Side-chain choices for a minibinder against a Geoalkalibacter lipoprotein

The target is a lipoprotein from Geoalkalibacter, or possibly one domain of it. Its site combines a largely hydrophobic helix face with neighbouring strands and loops, and has charged residues around the rim. The binder is a 94-residue minibinder. All structures and binding outcomes here are computational estimates, and none has been measured.

Target sequence: MKKSCLLLVLAFFTLSLACTERQDVAPEQVLEETENIRQVAMFEDQQGSRIVAFEFAPGVSAEKIRDHAESLRHVEGRLLGAYFFEEGSRSIPPNILRRSLAIMNAVDLLYDTPEVDKWHFAFMRPFAGESRFVDCVENPQDALCRKGD

Starting binder: QLGGMTKDDVQAELKFFKKLYGGRVDKEVYDVGAELLKELIEAMEKGKLTEEKAEKLFDKAFKKLDKLEDSNDPDDVDEVRKEIEQLKKLVLGQ

Modelled complex:
Amino acid sequence: MKKSCLLLVLAFFTLSLACTERQDVAPEQVLEETENIRQVAMFEDQQGSRIVAFEFAPGVSAEKIRDHAESLRHVEGRLLGAYFFEEGSRSIPPNILRRSLAIMNAVDLLYDTPEVDKWHFAFMRPFAGESRFVDCVENPQDALCRKGD
Amino acid sequence: QLGGMTKDDVQAELKFFKKLYGGRVDKEVYDVGAELLKELIEAMEKGKLTEEKAEKLFDKAFKKLDKLEDSNDPDDVDEVRKEIEQLKKLVLGQ
Repeated sequence: MKKSCLLLVLAFFTLSLACTERQDVAPEQVLEETENIRQVAMFEDQQGSRIVAFEFAPGVSAEKIRDHAESLRHVEGRLLGAYFFEEGSRSIPPNILRRSLAIMNAVDLLYDTPEVDKWHFAFMRPFAGESRFVDCVENPQDALCRKGD
Repeated sequence: QLGGMTKDDVQAELKFFKKLYGGRVDKEVYDVGAELLKELIEAMEKGKLTEEKAEKLFDKAFKKLDKLEDSNDPDDVDEVRKEIEQLKKLVLGQ
């Protein structure tokens, strides 16, 4: 009879307190700004389509705004809309785009909400078709520009 | 919803299609693209957009564009055709 009481070996459960850090990490938000061009609102969906708004300081050239817009992160085959307001303008309420449930809601809020001012520049990469950059002061009738009140 | 686009994606694309092409290309050419996008949205709303239905909608649009080549600005036709070709790839996940 060899087995009676020899089997009570207490195993070490190392409770790995590498607690599963519950990384409900919201997707990392990287602001795409420079000293003179500040990001003020954004909506991005799960597939990477997004609408982003900036304010720019006085004296920033259209060429610098275009370069900034063209350098923005973009997911191929997804929509990117970037809208540039003059610093000191009414611009855009900072939380308005966050009310969006989908990219179409963000687009509607941007173009149709009275509290959103006229932007100076627009840059758009549609789902299909060519990207476009527009100076809305020089071309106020362009369809990518906010209509007058 | 088939491939890489949801109904909301197609609705956003229709809004920008109107902004980019409305009044800027021949009306008949614009109408082909706008009608296609609306038909896609309608099928998605009904939950009835299959691959076969989508292919039929795109084929119909391409045939309409082909018929317009001789009576409309060929650059307008080519531009809208190129966009519809790209849209097809996105909708079908190709």

At the start, binder helix 1 lies along the target's Met104, Val107 and Tyr111 and also reaches its Phe127, while helix 4 meets the target loop from Phe127 to Gly129. Each round makes one substitution in the parent, meaning the best design so far.

1. D9E versus the parent: a large predicted advantage to the parent. Asp9, in binder helix 1, forms a salt bridge with target Arg78 and rests against Phe127, close to the target's like-charged Asp45. With glutamate, no reliable bound arrangement emerges. Since the charge is unchanged, the extra methylene is the likely problem, perhaps misplacing the carboxylate between an attractive neighbour and a repulsive one.

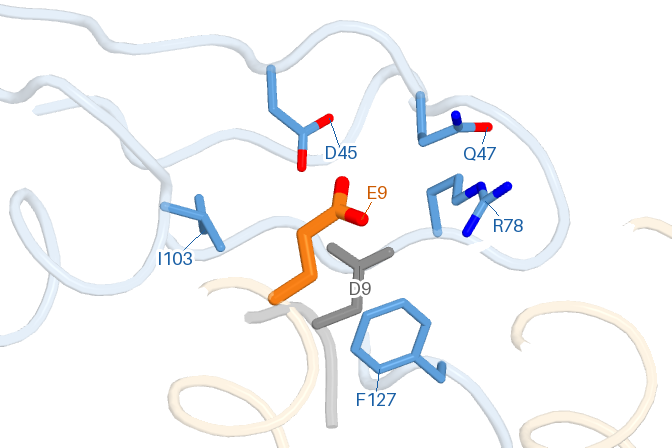
D9E, with the old side chain in gray, the new one in orange, and target residues including Asp45, Arg78 and Phe127 in blue. The close-ups each come from a single predicted structure, whose polar contacts are dashed; the discussion ignores those that don't recur across predictions.

2. The F16H variant is predicted to be a far worse binder than the parent. Phe16 sits on helix 1, nestled among the target's Leu79, Val107, Tyr111, Met124 and Leu144. The histidine version cannot be placed on the target with confidence. A smaller, more polar ring is presumably a poor filling for such a greasy patch.

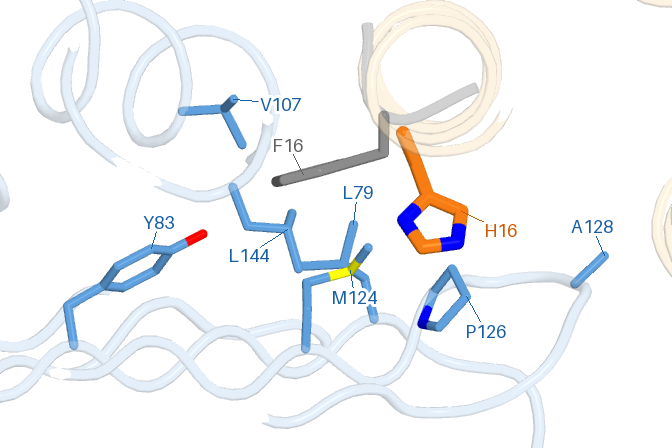
F16H overlaid on the parent's pose, near target Leu79, Val107, Met124 and Leu144.

3. The thing to know about E79K is that it strengthens the modelled interaction. Binder position 79 is on helix 4, and neither glutamate nor lysine makes a lasting contact with the target. Elsewhere, binder Lys19 gains a hydrogen bond to the backbone of target Ala143. The charge reversal may act indirectly, but the contacts do not show how. E79K is carried forward.

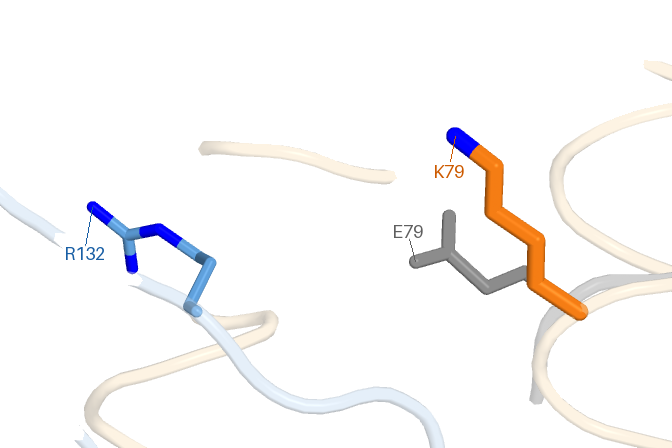
E79K, shown with target Arg132.

4. After E13Q, the interface is expected to be much less stable. In the parent, Glu13 on helix 1 hydrogen-bonds to the backbone of target Phe127 and Ala128 and leans on Phe127. The glutamine variant has no well-defined binding mode. Its shape is nearly the same, which suggests that the charge matters: a carboxylate is a stronger acceptor for backbone NH groups than an amide is.

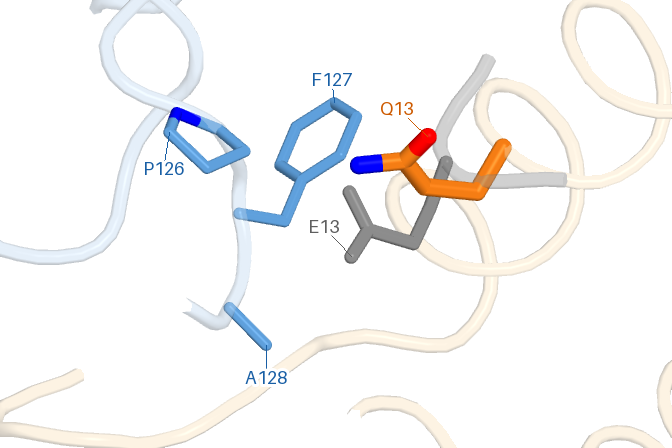
E13Q beside target Pro126, Phe127 and Ala128.

5. According to the structural model, A12T sharply decreases binding. Ala12 on helix 1 sits against target Met104, and with threonine the complex is too uncertain to read contacts from. There may be no room for a branched side chain here. Threonine also favors helices less than alanine does, which could add to the cost.

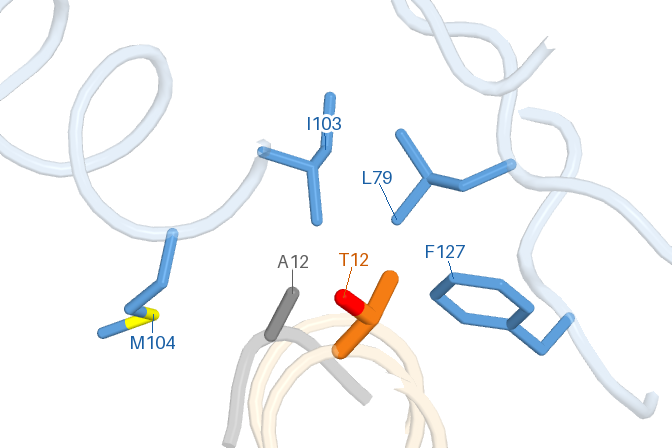
A12T overlaid on the parent's pose, with target Leu79, Ile103, Met104 and Phe127.

6. M5W against the parent: computed binding favors the parent by a wide margin. Met5, in the binder loop before helix 1, touches target Phe127. Tryptophan might seem a natural partner for that ring, yet it yields no dependable pose. A flexible methionine probably fits where a bulky, rigid indole cannot.

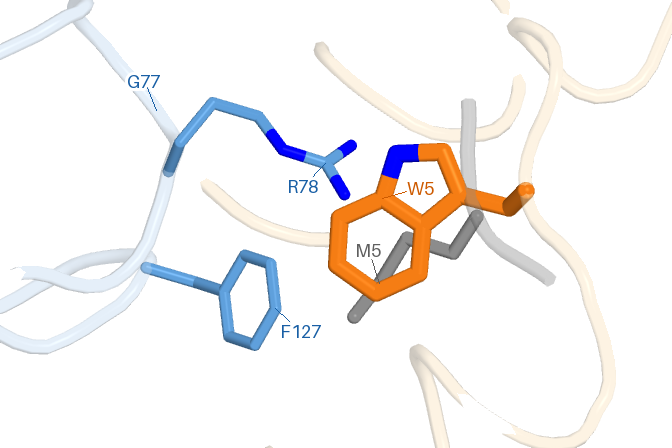
M5W near target Gly77, Arg78 and Phe127.

7. The E13L variant comes out as a much poorer binder than the parent in the prediction. Leucine keeps contact with target Phe127 and reaches target Leu79, but cannot make the backbone hydrogen bonds. Binder Leu20 picks up target Met124, while binder Lys15, Phe16 and Glu83 lose touch with target Met104, Tyr111 and Ala128, respectively. New hydrophobic contact apparently cannot replace the polar anchor.

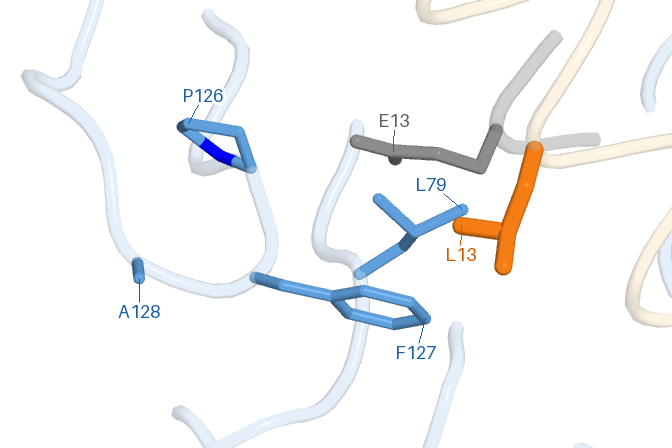
E13L with target Leu79, Pro126, Phe127 and Ala128.

8. The main point about L20D is that it greatly weakens the predicted interaction. Leu20 on helix 1 lies against the target's Pro126, Arg132 and Leu144. Aspartate could in principle pair with the arginine, but no convincing complex results. It likely sacrifices nonpolar packing while bringing a negative charge near target Asp142.

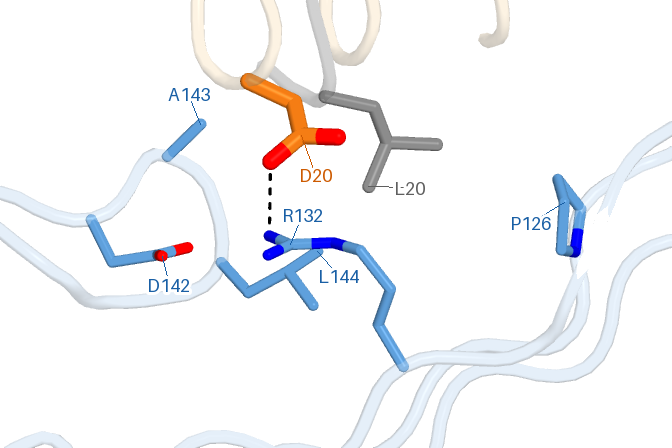
L20D among target Pro126, Arg132, Asp142 and Leu144.

9. With E13N, the modelled interface is plausibly far less stable. Asparagine still touches target Phe127, but the hydrogen bonds to the loop backbone are gone, and binder Gln86 also loses its bond to target Gly129. Taken with glutamine and leucine, this suggests that position 13 needs a carboxylate, probably at glutamate's reach.

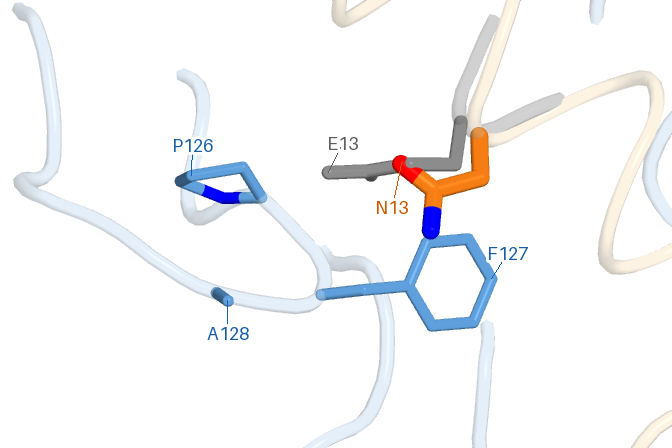
E13N next to target Pro126, Phe127 and Ala128.

10. The model has Q86M decreasing binding steeply. Gln86 on helix 4 hydrogen-bonds to the backbone of target Gly129. Methionine is similar in size but has no amide, and the variant's position on the target is unresolved. Losing that hydrogen bond is a reasonable explanation.

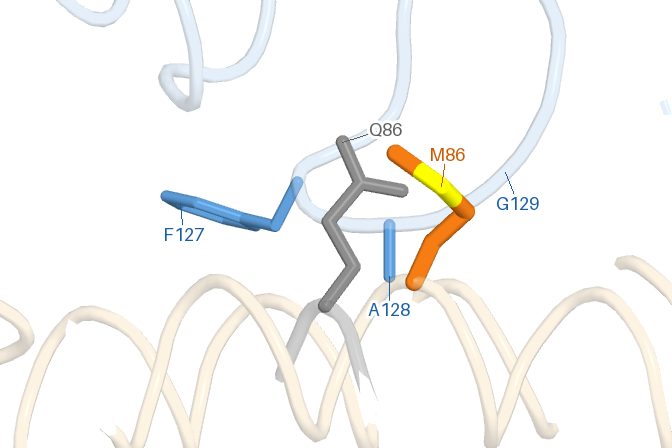
Q86M beside target Phe127, Ala128 and Gly129.

11. Q86E versus the parent: the parent is far ahead in predicted binding. Glutamate keeps the outline of the glutamine that bonds to target Gly129, yet gives no trustworthy pose. Like methionine, it has no side-chain hydrogen-bond donor, so both results fit the idea that Gln86 donates to a backbone carbonyl.

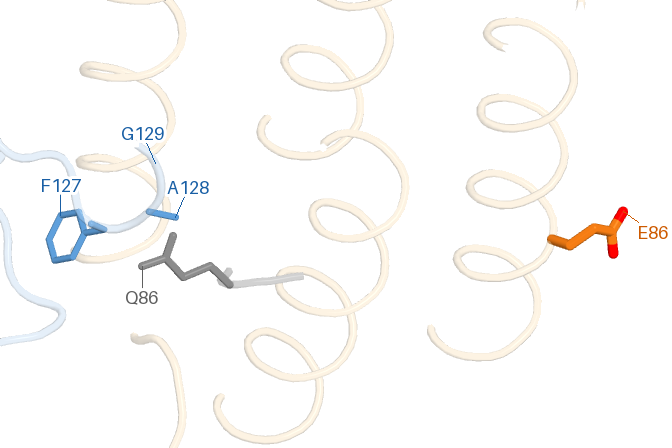
Q86E overlaid on the parent's pose, with target Phe127, Ala128 and Gly129.

12. The L87Y variant is expected to bind far worse than the parent. Leu87 on helix 4 only grazes target Ala128, and tyrosine leaves the binding mode uncertain. So light a contact does not explain the loss. The larger ring may crowd the target loop or disturb the binder's own packing.

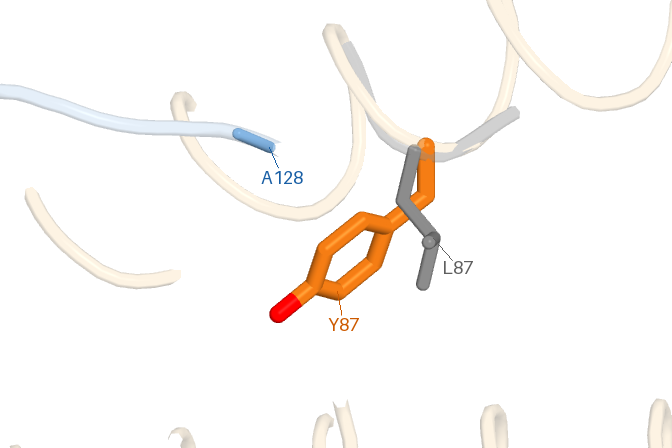
L87Y, shown with target Ala128.

13. What R24K does is weaken the computed interaction. Arg24, in the binder loop after helix 1, forms a salt bridge with target Asp142 despite lying near target Arg132. Lysine loses the bridge and keeps the like-charged neighbour. Arginine's longer reach and broad guanidinium group seem better suited to meeting the aspartate.

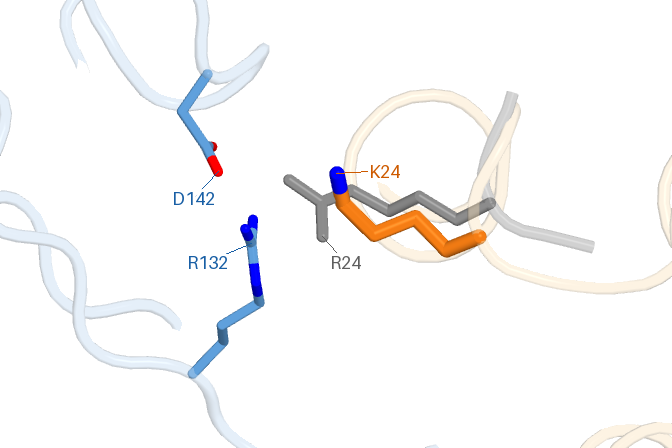
R24K with target Arg132 and Asp142.

14. After Q11K, the predicted interface is plausibly more stable. Position 11 on helix 1 rests on target Met104 with either side chain, so the contacts leave the gain unexplained. Lysine's methylenes may cover the methionine better, or its charge may suit a target helix that carries Asp108. Q11K joins E79K in the parent.

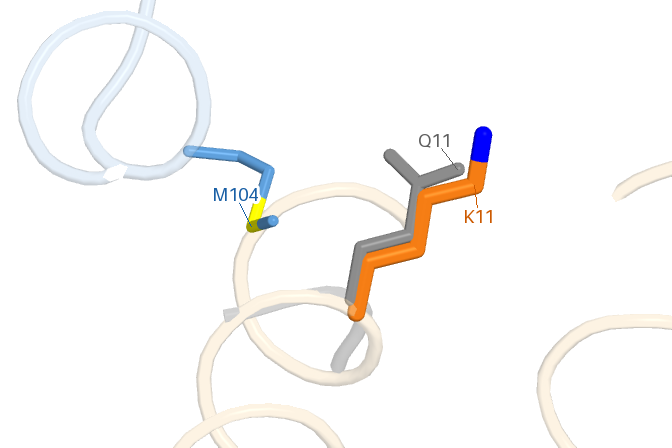
Q11K next to target Met104.

15. By the structural model, D9R greatly decreases binding. The salt bridge from binder Asp9 to target Arg78 is no longer possible, and no clear bound arrangement remains. Arginine might have paired with target Asp45, but it is long and would be expected to repel Arg78. Together with D9E, this points to a need for a short acidic side chain.

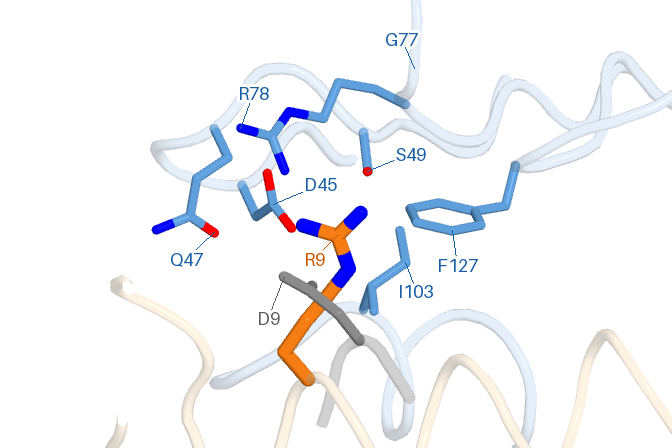
D9R among target residues including Asp45, Arg78 and Phe127.

16. E83M versus the parent: a large advantage to the variant in predicted binding. Binder position 83, on helix 4, lies against target Ala128 and Gly129 both before and after. With the partners unchanged, the likely difference is chemical: methionine can cover this small, uncharged surface without the cost of stripping water from a carboxylate. E83M is kept.

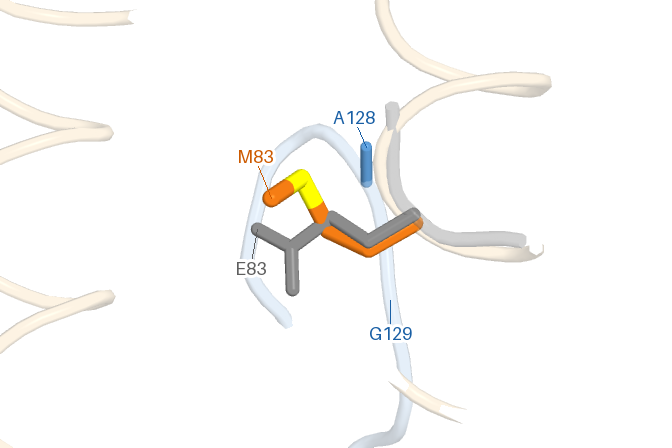
E83M beside target Ala128 and Gly129.

The best design in the series is E79K/Q11K/E83M, which ranks far above the start in predicted binding and has a confidently modelled interface.

Final binder: QLGGMTKDDVKAELKFFKKLYGGRVDKEVYDVGAELLKELIEAMEKGKLTEEKAEKLFDKAFKKLDKLEDSNDPDDVDKVRKMIEQLKKLVLGQ

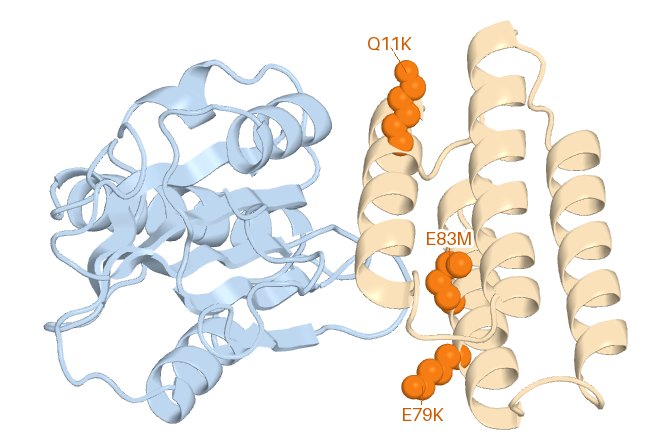
The whole final complex, with the target in pale blue, the binder in pale orange and the E79K/Q11K/E83M side chains as orange spheres.

For this target, the predictions favor a binder whose helix 1 presents Phe16 and Leu20 to the hydrophobic patch and a small Ala12 to target Met104. Around target Phe127 they favor a flexible methionine at binder position 5. Binder Lys15, Lys19 and Leu90 also make contacts, though their importance is untested.

The favored polar contacts are specific. Binder Glu13 and Gln86 hold the backbone of the target's Phe127 to Gly129 loop, while binder Asp9 and Arg24 pair with target Arg78 and Asp142. Methionine is strongly preferred to glutamate at binder position 83, and lysine is preferred at 11 and 79, for less clear reasons.

The predictions argue against polar replacements at binder positions 16 and 20, added bulk at 5, 12 and 87, and even conservative-looking swaps at 9, 13, 24 and 86, where length, charge and hydrogen-bonding role appear to matter more than general resemblance.